# Mutations in a minibinder against the nitrite reductase small subunit

A loop phenylalanine, with its broad nonpolar ring, was the most distinctive residue of the site examined on the small subunit of nitrite reductase (NAD(P)H) from Gammaproteobacteria. A 66-residue minibinder was varied against this target, with each mutant made from the best design so far and compared with it. All structures and binding effects were computed rather than measured, and should be read as predictions.

Target sequence: MWTKVCHREHLIPESGRAALVGQQQLALFYLPSIQEQVFAIGNWDPIGKAFVISRGIVGDIAGQLCVASPLYKQHFQLATGECIEQKDIQLPVWKTQWRGEELWIRMTPKPG

Starting binder sequence: GALLNVTEKELAKLLKKKNYKLVKNDGIYLVGEKIDNGSDDPNYVDDKEAKTLDGFAEYYEEHIMQ

Computed backbone of the complex, before any changes:
């Protein structure tokens, strides 16, 4: 099921944005240089135990785009949510698409 | 400005009238812009964060009350 999240103007290139969509707090990363790609991952850092992933810094590790959490600097892959340093830890991820100027994500019902 | 020493509840009420929601995440204040998604449960996307209520009050006066 696809649902609308926001509009293009709400996102800033290369900078994370938190979003509340239903019961989910997402971290959105807009990378226009990669075919207008938006990565949507969970904003909850399960290692740091805080909603801070959107404040993380995007980087590249061995050709894999990732975000470094601002708390303990663990890296989460943007495409998969997998933590590079602790392979058993993974953030939820959502597929995204643009529909005109609207960003949409494919959500599952409230994971919990 | 005029909102110096504003309470969290007062600022949240003012922001709500401009279609913004004040969210407190682990000691950081975020302001999320309301986005209509066709339901009774709208989305919010952050616009600004600050570590103090006075920091948000200043931002509100400069950027939202305009």
């Amino acid at each position: 099921m696809w649902t609308k999240v926001c509009h293009r103007e709400h996102l800033i290139p290369e900078s994370g944005r938190a979003a509340l969509v239903g019961q989910q707090q997402l971290a959105l990363f807009y990378l226009p240089s990669i075919q207008e790609q938006v990565f949507a991952i969970g904003n909850w850092d399960p290692i740091g135990k805080a909603f801070v992933i959107s404040r993380g810094i995007v980087g590249d590790i061995a050709g894999q785009l990732c975000v470094a959490s601002p708390l303990y600097k663990q890296h989460f892959q943007l495409a998969t949510g997998e933590c590079i340093e602790q392979k058993d830890i993974q953030l939820p991820v959502w597929k995204t698409q643009w529909r005109g100027e609207e960003l949409w994500i494919r959500m599952t019902p409230k994971p919990g | 400005g005029a909102l110096l020493n504003v309470t969290e509840k007062e600022l949240a009420k003012l922001l709500k009238k401009k279609n913004y929601k004040l969210v407190k995440n682990d000691g950081i204040y975020l302001v999320g812009e309301k986005i209509d998604n066709g339901s009774d449960d709208p989305n919010y996307v952050d616009d600004k964060e600050a570590k103090t209520l006075d920091g948000f009050a200043e931002y509100y006066e400069e950027h939202i009350m305009q």

## Tyr44Asn

Tyr44Asn left the design a weaker binder in the prediction. The mutation replaced a large aromatic ring in the binder's third strand with a short amide. Neither this mutant nor the starting design could be placed reliably on the target, so no contact explained the loss.

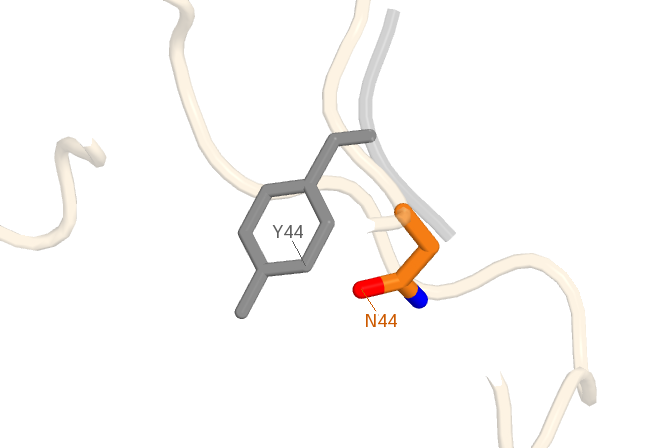
Tyr44Asn is shown with the old binder laid onto the new pose, the old side chain gray and the new one orange; target residues are blue in close-ups, but none is near enough here. Throughout, dashed lines are the polar contacts of just the one model drawn; the text follows the consensus of the predictions, so the two can differ.

## Lys21Ser

The Lys21Ser mutant was expected to bind more weakly than the starting design, which remained the best so far. Serine removed both length and positive charge from this position in the binder's first strand. With the binding geometry still uncertain, it was unclear which mattered.

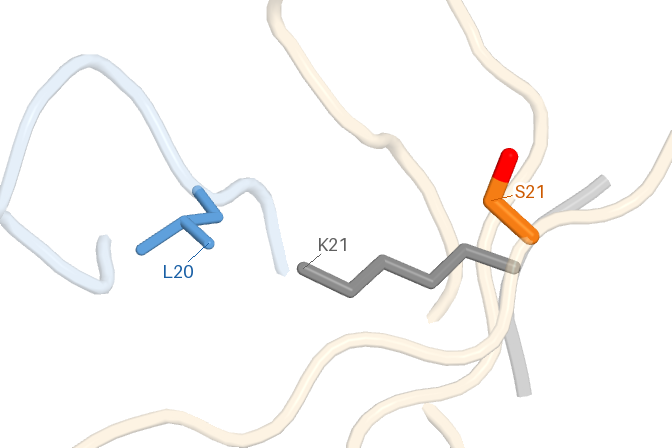
Binder mutation Lys21Ser is shown with target Leu20.

## Asp46Ser

The predicted effect of Asp46Ser was stronger binding, and the mutation was carried forward. The binder now adopted a well-defined position on the target. Ser46, in its third strand, lay against target Ala18, paired with it backbone to backbone, and also hydrogen-bonded to that backbone through its side chain.

A small hydroxyl suits the edge of a strand, where it can donate or accept a hydrogen bond. Aspartate's charge was probably harder to accommodate so close to the target's backbone.

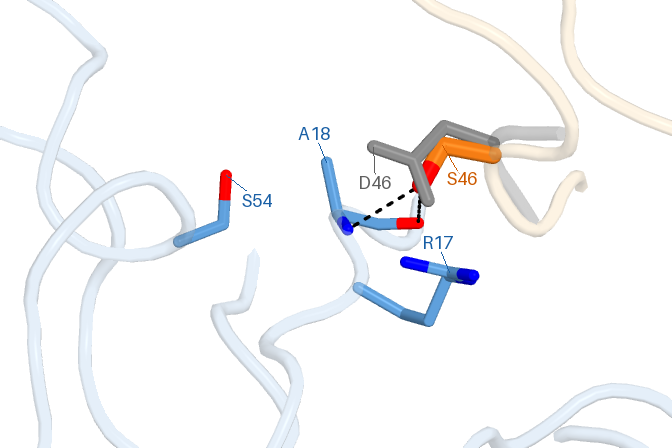
Binder mutation Asp46Ser is shown with target Arg17, Ala18 and Ser54.

## Asn25Phe + Glu49Tyr

Asn25Phe + Glu49Tyr seemed to diminish predicted affinity sharply. In the binder's first strand, Asn25 had hydrogen-bonded to target Gln25 and rested against target Phe51, while Glu49 in the third strand had only grazed target Arg55. With aromatic rings at both positions, no dependable complex emerged. Crowding or the loss of the amide could have been responsible, but neither mutation was tested alone.

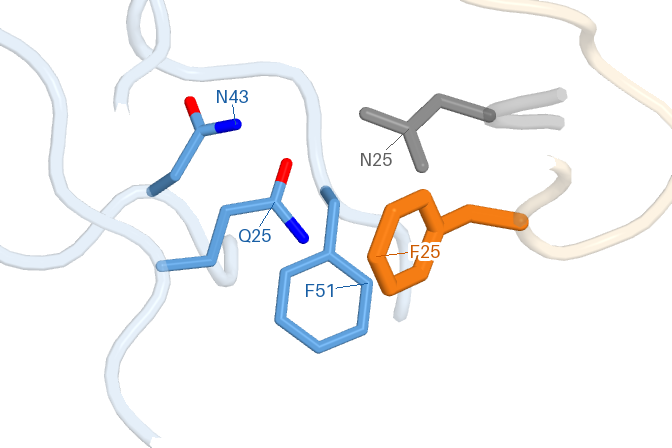
Binder mutation Asn25Phe is shown with target Gln25, Asn43 and Phe51.

## Val45Glu

For Val45Glu, computed binding to the target was much lower. Binder Val45, next to Ser46 in the third strand, had packed against target Cys6, and the mutant lost its defined placement. Glutamate probably brought a charge into a sheltered contact, where shedding its surrounding water would be costly.

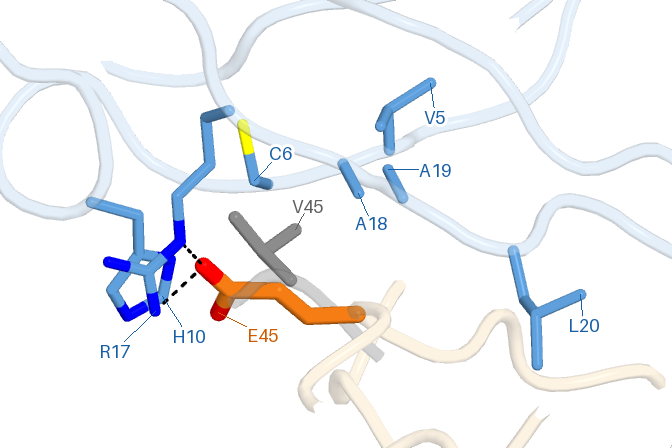
Binder mutation Val45Glu is shown with target residues including Val5, Cys6, His10 and Ala19.

## Asn25His + Ile35Tyr

Asn25His + Ile35Tyr left the design a far weaker binder in the model. Histidine replaced the binder amide that had met target Gln25 and Phe51, and tyrosine replaced a second-strand isoleucine that had sat against target Cys6 and His10. Either ring might have fitted poorly, but the mutant's orientation was too uncertain to tell.

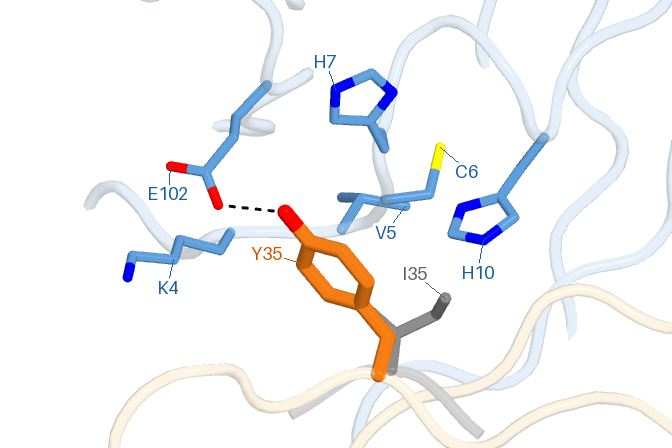
Binder mutation Ile35Tyr is shown with target residues including Lys4, Val5, Cys6 and His10.

## Val45Ser

Binding of the Val45Ser mutant was expected to be far weaker than that of the best design so far. Serine removed the branched hydrocarbon with which the binder had covered target Cys6, and no reliable arrangement remained. Because a small neutral residue failed here as glutamate had, charge alone could not explain both results. The position appeared to need valine's nonpolar packing, and perhaps its preference for strands.

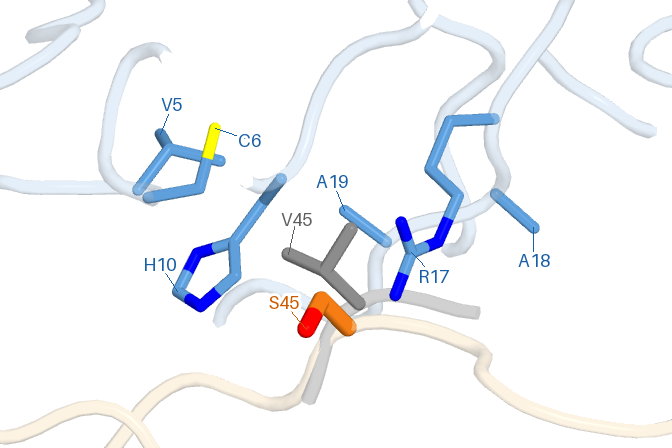
Binder mutation Val45Ser is shown with target residues including Val5, Cys6, His10 and Ala18.

## Asp41Asn

The likely effect of Asp41Asn was a drop in modelled binding. Asp41, in a binder loop, had only brushed target Gly22, yet exchanging its carboxylate for a similarly sized amide left the complex poorly defined. So marginal a contact did not explain the result.

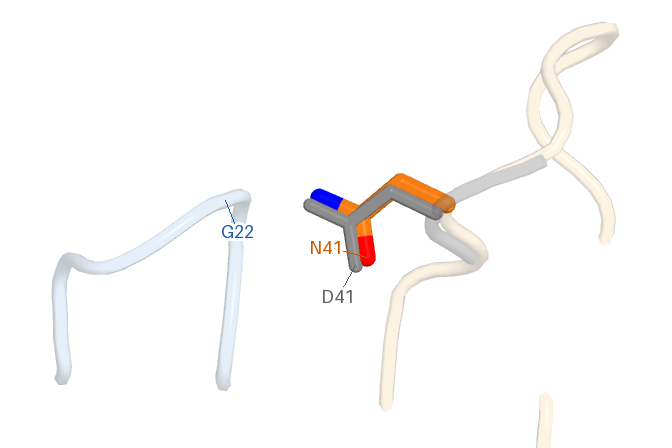
Binder mutation Asp41Asn is shown with target Gly22.

## Asn43Ser

Asn43Ser appeared to diminish computed affinity. Binder Asn43, in the third strand, had hydrogen-bonded to the backbone of target Lys4 and Val5 and leaned on target Val21. Serine kept the bond to Lys4, but merely packed against Val5 and no longer reached Val21.

Elsewhere, binder Glu33 gained a hydrogen bond to target His10, while binder Ile35 left His10 and picked up target Lys4 and Val5. These shifts did not compensate, suggesting that the longer amide bridged the target's strands better.

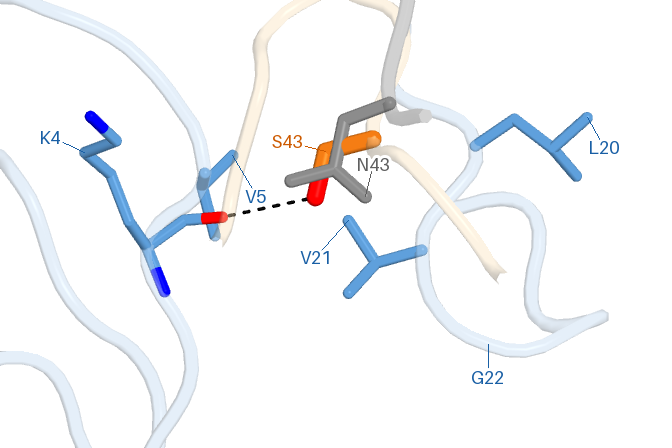
Binder mutation Asn43Ser is shown with target Lys4, Val5, Leu20, Val21 and Gly22.

## Lys21His + Tyr44Arg

For Lys21His + Tyr44Arg, predicted binding was much lower. Both original binder residues had rested on target Leu20, and Tyr44 had also paired with its backbone. The mutant could not be positioned with confidence. A tyrosine ring and the hydrocarbon stem of lysine can both cover a leucine, and the replacements may have done so less well, although their separate effects were unknown.

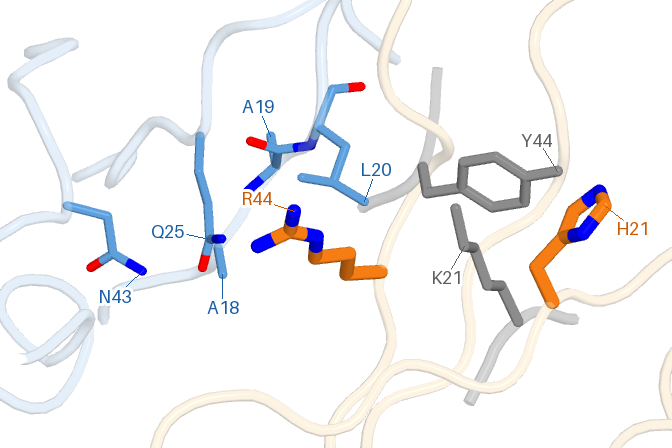
Binder mutations Lys21His + Tyr44Arg are laid onto the earlier design's pose, with target residues including Ala18, Ala19 and Leu20.

## Val23Pro + Ser46Glu

Val23Pro + Ser46Glu left the binder with far weaker predicted affinity. Binder Val23, in the first strand, had made only glancing contact with target Leu20, whereas Ser46 had been hydrogen-bonded to target Ala18. The mutant had no settled binding geometry. Proline lacks a backbone amide hydrogen and may have disrupted its strand, while glutamate restored an acid where removing one had helped. Either could have accounted for the loss.

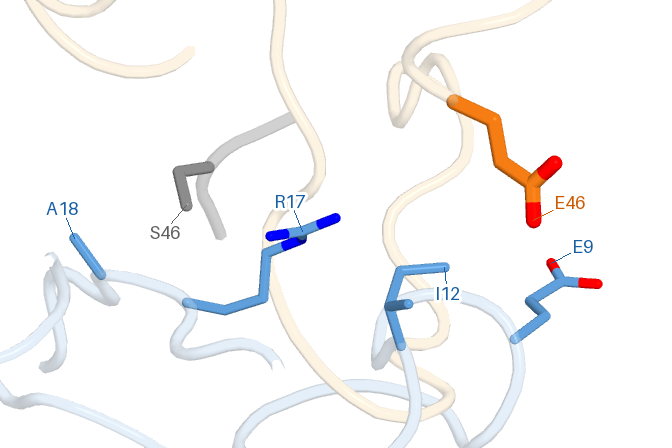
Binder mutation Ser46Glu is laid onto the earlier design's pose, with target Glu9, Ile12, Arg17 and Ala18.

## Ile35Val

The Ile35Val mutant was expected to bind more weakly than the best design so far. Valine touched target Cys6 and His10 just as isoleucine had, and binder Glu49 even gained a salt bridge to target Arg55. The contacts therefore did not explain the decline, though a side chain shorter by one carbon may have filled the space less completely.

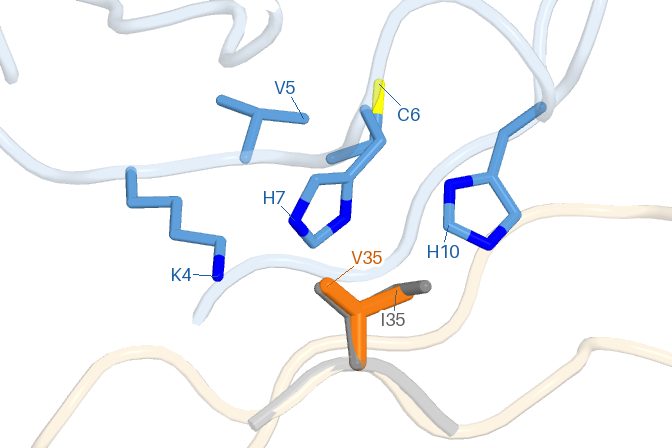
Binder mutation Ile35Val is shown with target Lys4, Val5, Cys6, His7 and His10.

## Asn25His

The predicted effect of Asn25His alone was much weaker binding. Without the binder asparagine that had met target Gln25 and Phe51, the model gave no trustworthy complex. A rigid ring may have suited this space poorly, consistent with the earlier mutant containing Phe25. Histidine was also sufficient to explain the large loss with Asn25His + Ile35Tyr, leaving the effect of that tyrosine unresolved.

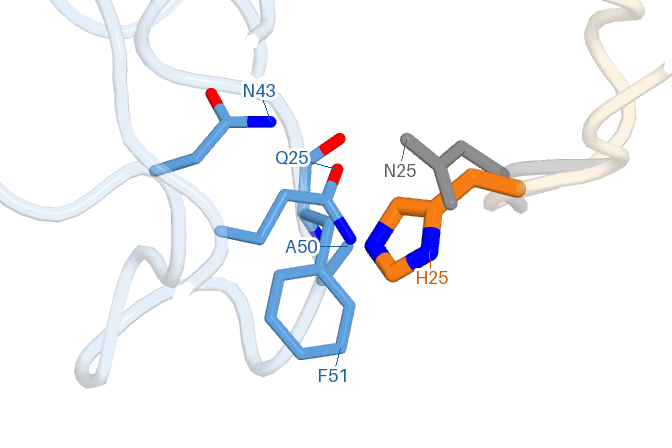
Binder mutation Asn25His is laid onto the earlier design's pose, with target Gln25, Asn43, Ala50 and Phe51.

## Asp26Phe

Asp26Phe seemed to diminish modelled affinity greatly. Asp26 had sat in a binder loop against target Ala50, and the mutant's placement was unreliable. Aspartate often supports tight turns, so the bulky ring may have distorted the binder's loop or crowded the target's.

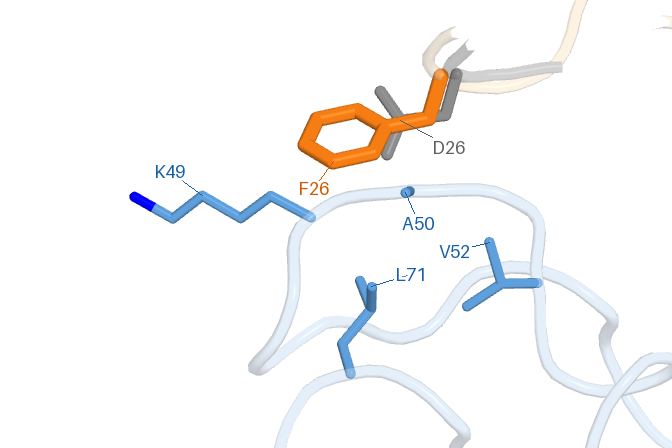
Binder mutation Asp26Phe is shown with target Lys49, Ala50, Val52 and Leu71.

## Gly32Met

For Gly32Met, computed binding was much higher, and the mutation joined Asp46Ser in the best design so far. Gly32, in the binder's second strand, had made no lasting contact with the target. Methionine reached across target Ala18, Ala19 and Leu20, and its flexible, nonpolar side chain probably filled a gap over this hydrophobic stretch. Replacing glycine may also have steadied the strand.

Binder Asp26 gained a hydrogen bond to the backbone of target Phe51, and binder Glu33 now packed against and hydrogen-bonded to target His10. In exchange, binder Ile35 lost contact with His10, and binder Asn43 lost its bond to target Val5.

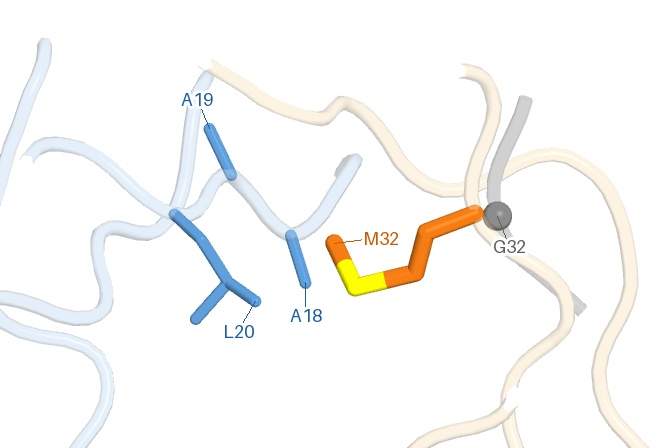
Binder mutation Gly32Met is shown with target Ala18, Ala19 and Leu20.

## Asn43Phe

Asn43Phe left the design a weaker binder in the prediction. In the best design so far, binder Asn43 had hydrogen-bonded to target Thr3 and the Lys4 backbone while touching Val21. Phenylalanine gave up those bonds and spread over target Thr3, Val5, Val21, Ile105 and Met107.

Binder Asn37 picked up target Thr3 and Lys4, and binder Lys21 replaced Tyr44 in packing against target Leu20. However, binder Asp26 lost its bond to target Phe51, and Glu33 its packing against target His10. Together with the serine result, this suggested that asparagine's particular hydrogen bonding was worth more than broader nonpolar contact.

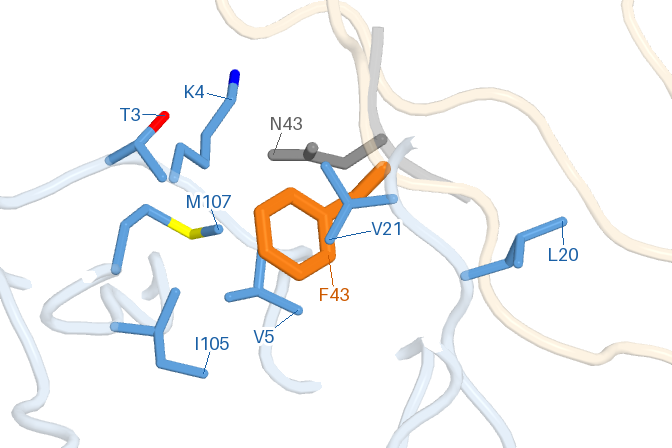
Binder mutation Asn43Phe is shown with target residues including Thr3, Val5, Val21, Ile105 and Met107.

## Asp26Leu + Tyr44Leu

Binding of the Asp26Leu + Tyr44Leu mutant was expected to be weaker than that of the best design so far. Binder Leu26 still touched target Ala50 but lacked the hydrogen bond to the Phe51 backbone. Binder Leu44 preserved both the backbone pairing and the packing with target Leu20.

Binder Asn25 lost its bond to target Gln25, and Met32 withdrew from target Ala19 and Leu20. These losses apparently outweighed the restored contacts of binder Ile35 with target His10 and binder Asn43 with target Val5. The decline could not be assigned to either leucine alone.

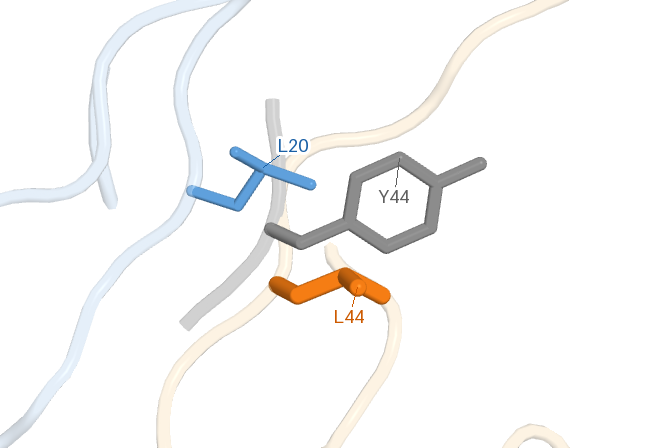
Binder mutation Tyr44Leu is shown with target Leu20.

## Asn25Ile + Asp47Val

The predicted effect of Asn25Ile + Asp47Val was stronger binding, and both mutations were kept. Binder Ile25 packed against target Gln25 and Phe51 without the former hydrogen bond, which was thus dispensable in this setting. In the binder's third strand, Val47 just reached target His10, where Asp47 had made no consistent contact. Binder Ile28 also settled against target Arg55, while Met32 lost touch with target Ala19.

A branched aliphatic side chain may have fitted beside Phe51 better than the rings tried earlier, and both new residues favor strands. Their individual contributions were not separated.

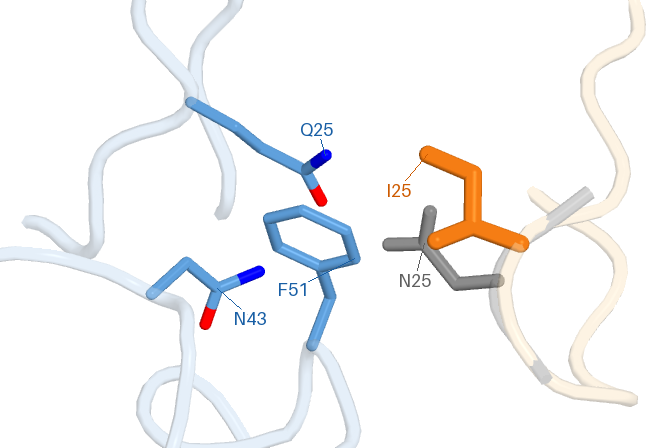
Binder mutation Asn25Ile is shown with target Gln25, Asn43 and Phe51.

## Asn25Ile + Gly32Met + Asp46Ser + Asp47Val

The best design overall combined these four mutations. It was predicted to bind far more strongly than the starting design, and its interface was modelled with confidence.

Final binder sequence: GALLNVTEKELAKLLKKKNYKLVKIDGIYLVMEKIDNGSDDPNYVSVKEAKTLDGFAEYYEEHIMQ

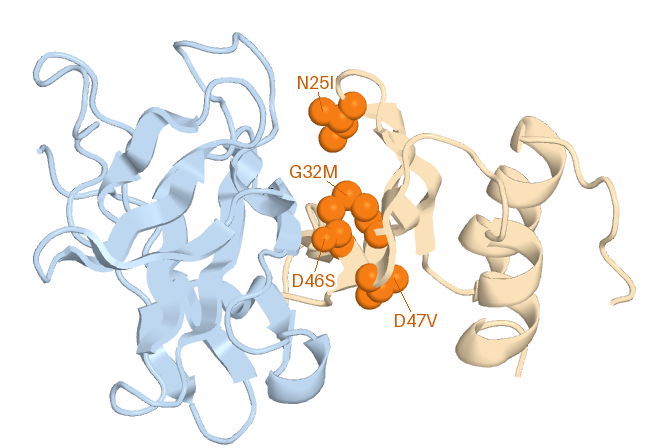
The whole final complex is shown with the target pale blue, the binder pale orange, and the side chains that differ from the start as orange spheres.

The predictions favored a binder whose third strand paired with the target's backbone, through Tyr44 at target Leu20 and a small, neutral Ser46 at target Ala18. Around this pairing they favored nonpolar binder side chains: a long methionine at 32 over target Leu20, isoleucine at 35 and valine at 45 against target Cys6, and isoleucine at 25 beside target Phe51, tested only together with valine at 47. Polar binder residues completed the interface, with Asn43 bonding to target Thr3 and Lys4, Asp26 to the target's Phe51 backbone, and Glu33 to target His10.

On the binder, the predictions argued against an acid at 46, polar residues at 45, rings at 25 or 26, shortening Ile35, and exchanging Asn43 for serine or phenylalanine. They also favored retaining Lys21, Asp41 and the Tyr44 side chain, for less certain reasons. Overall, predicted binding was best when hydrophobic side chains filled the space beside the paired strands and the hydrogen bonds along those strands stayed intact.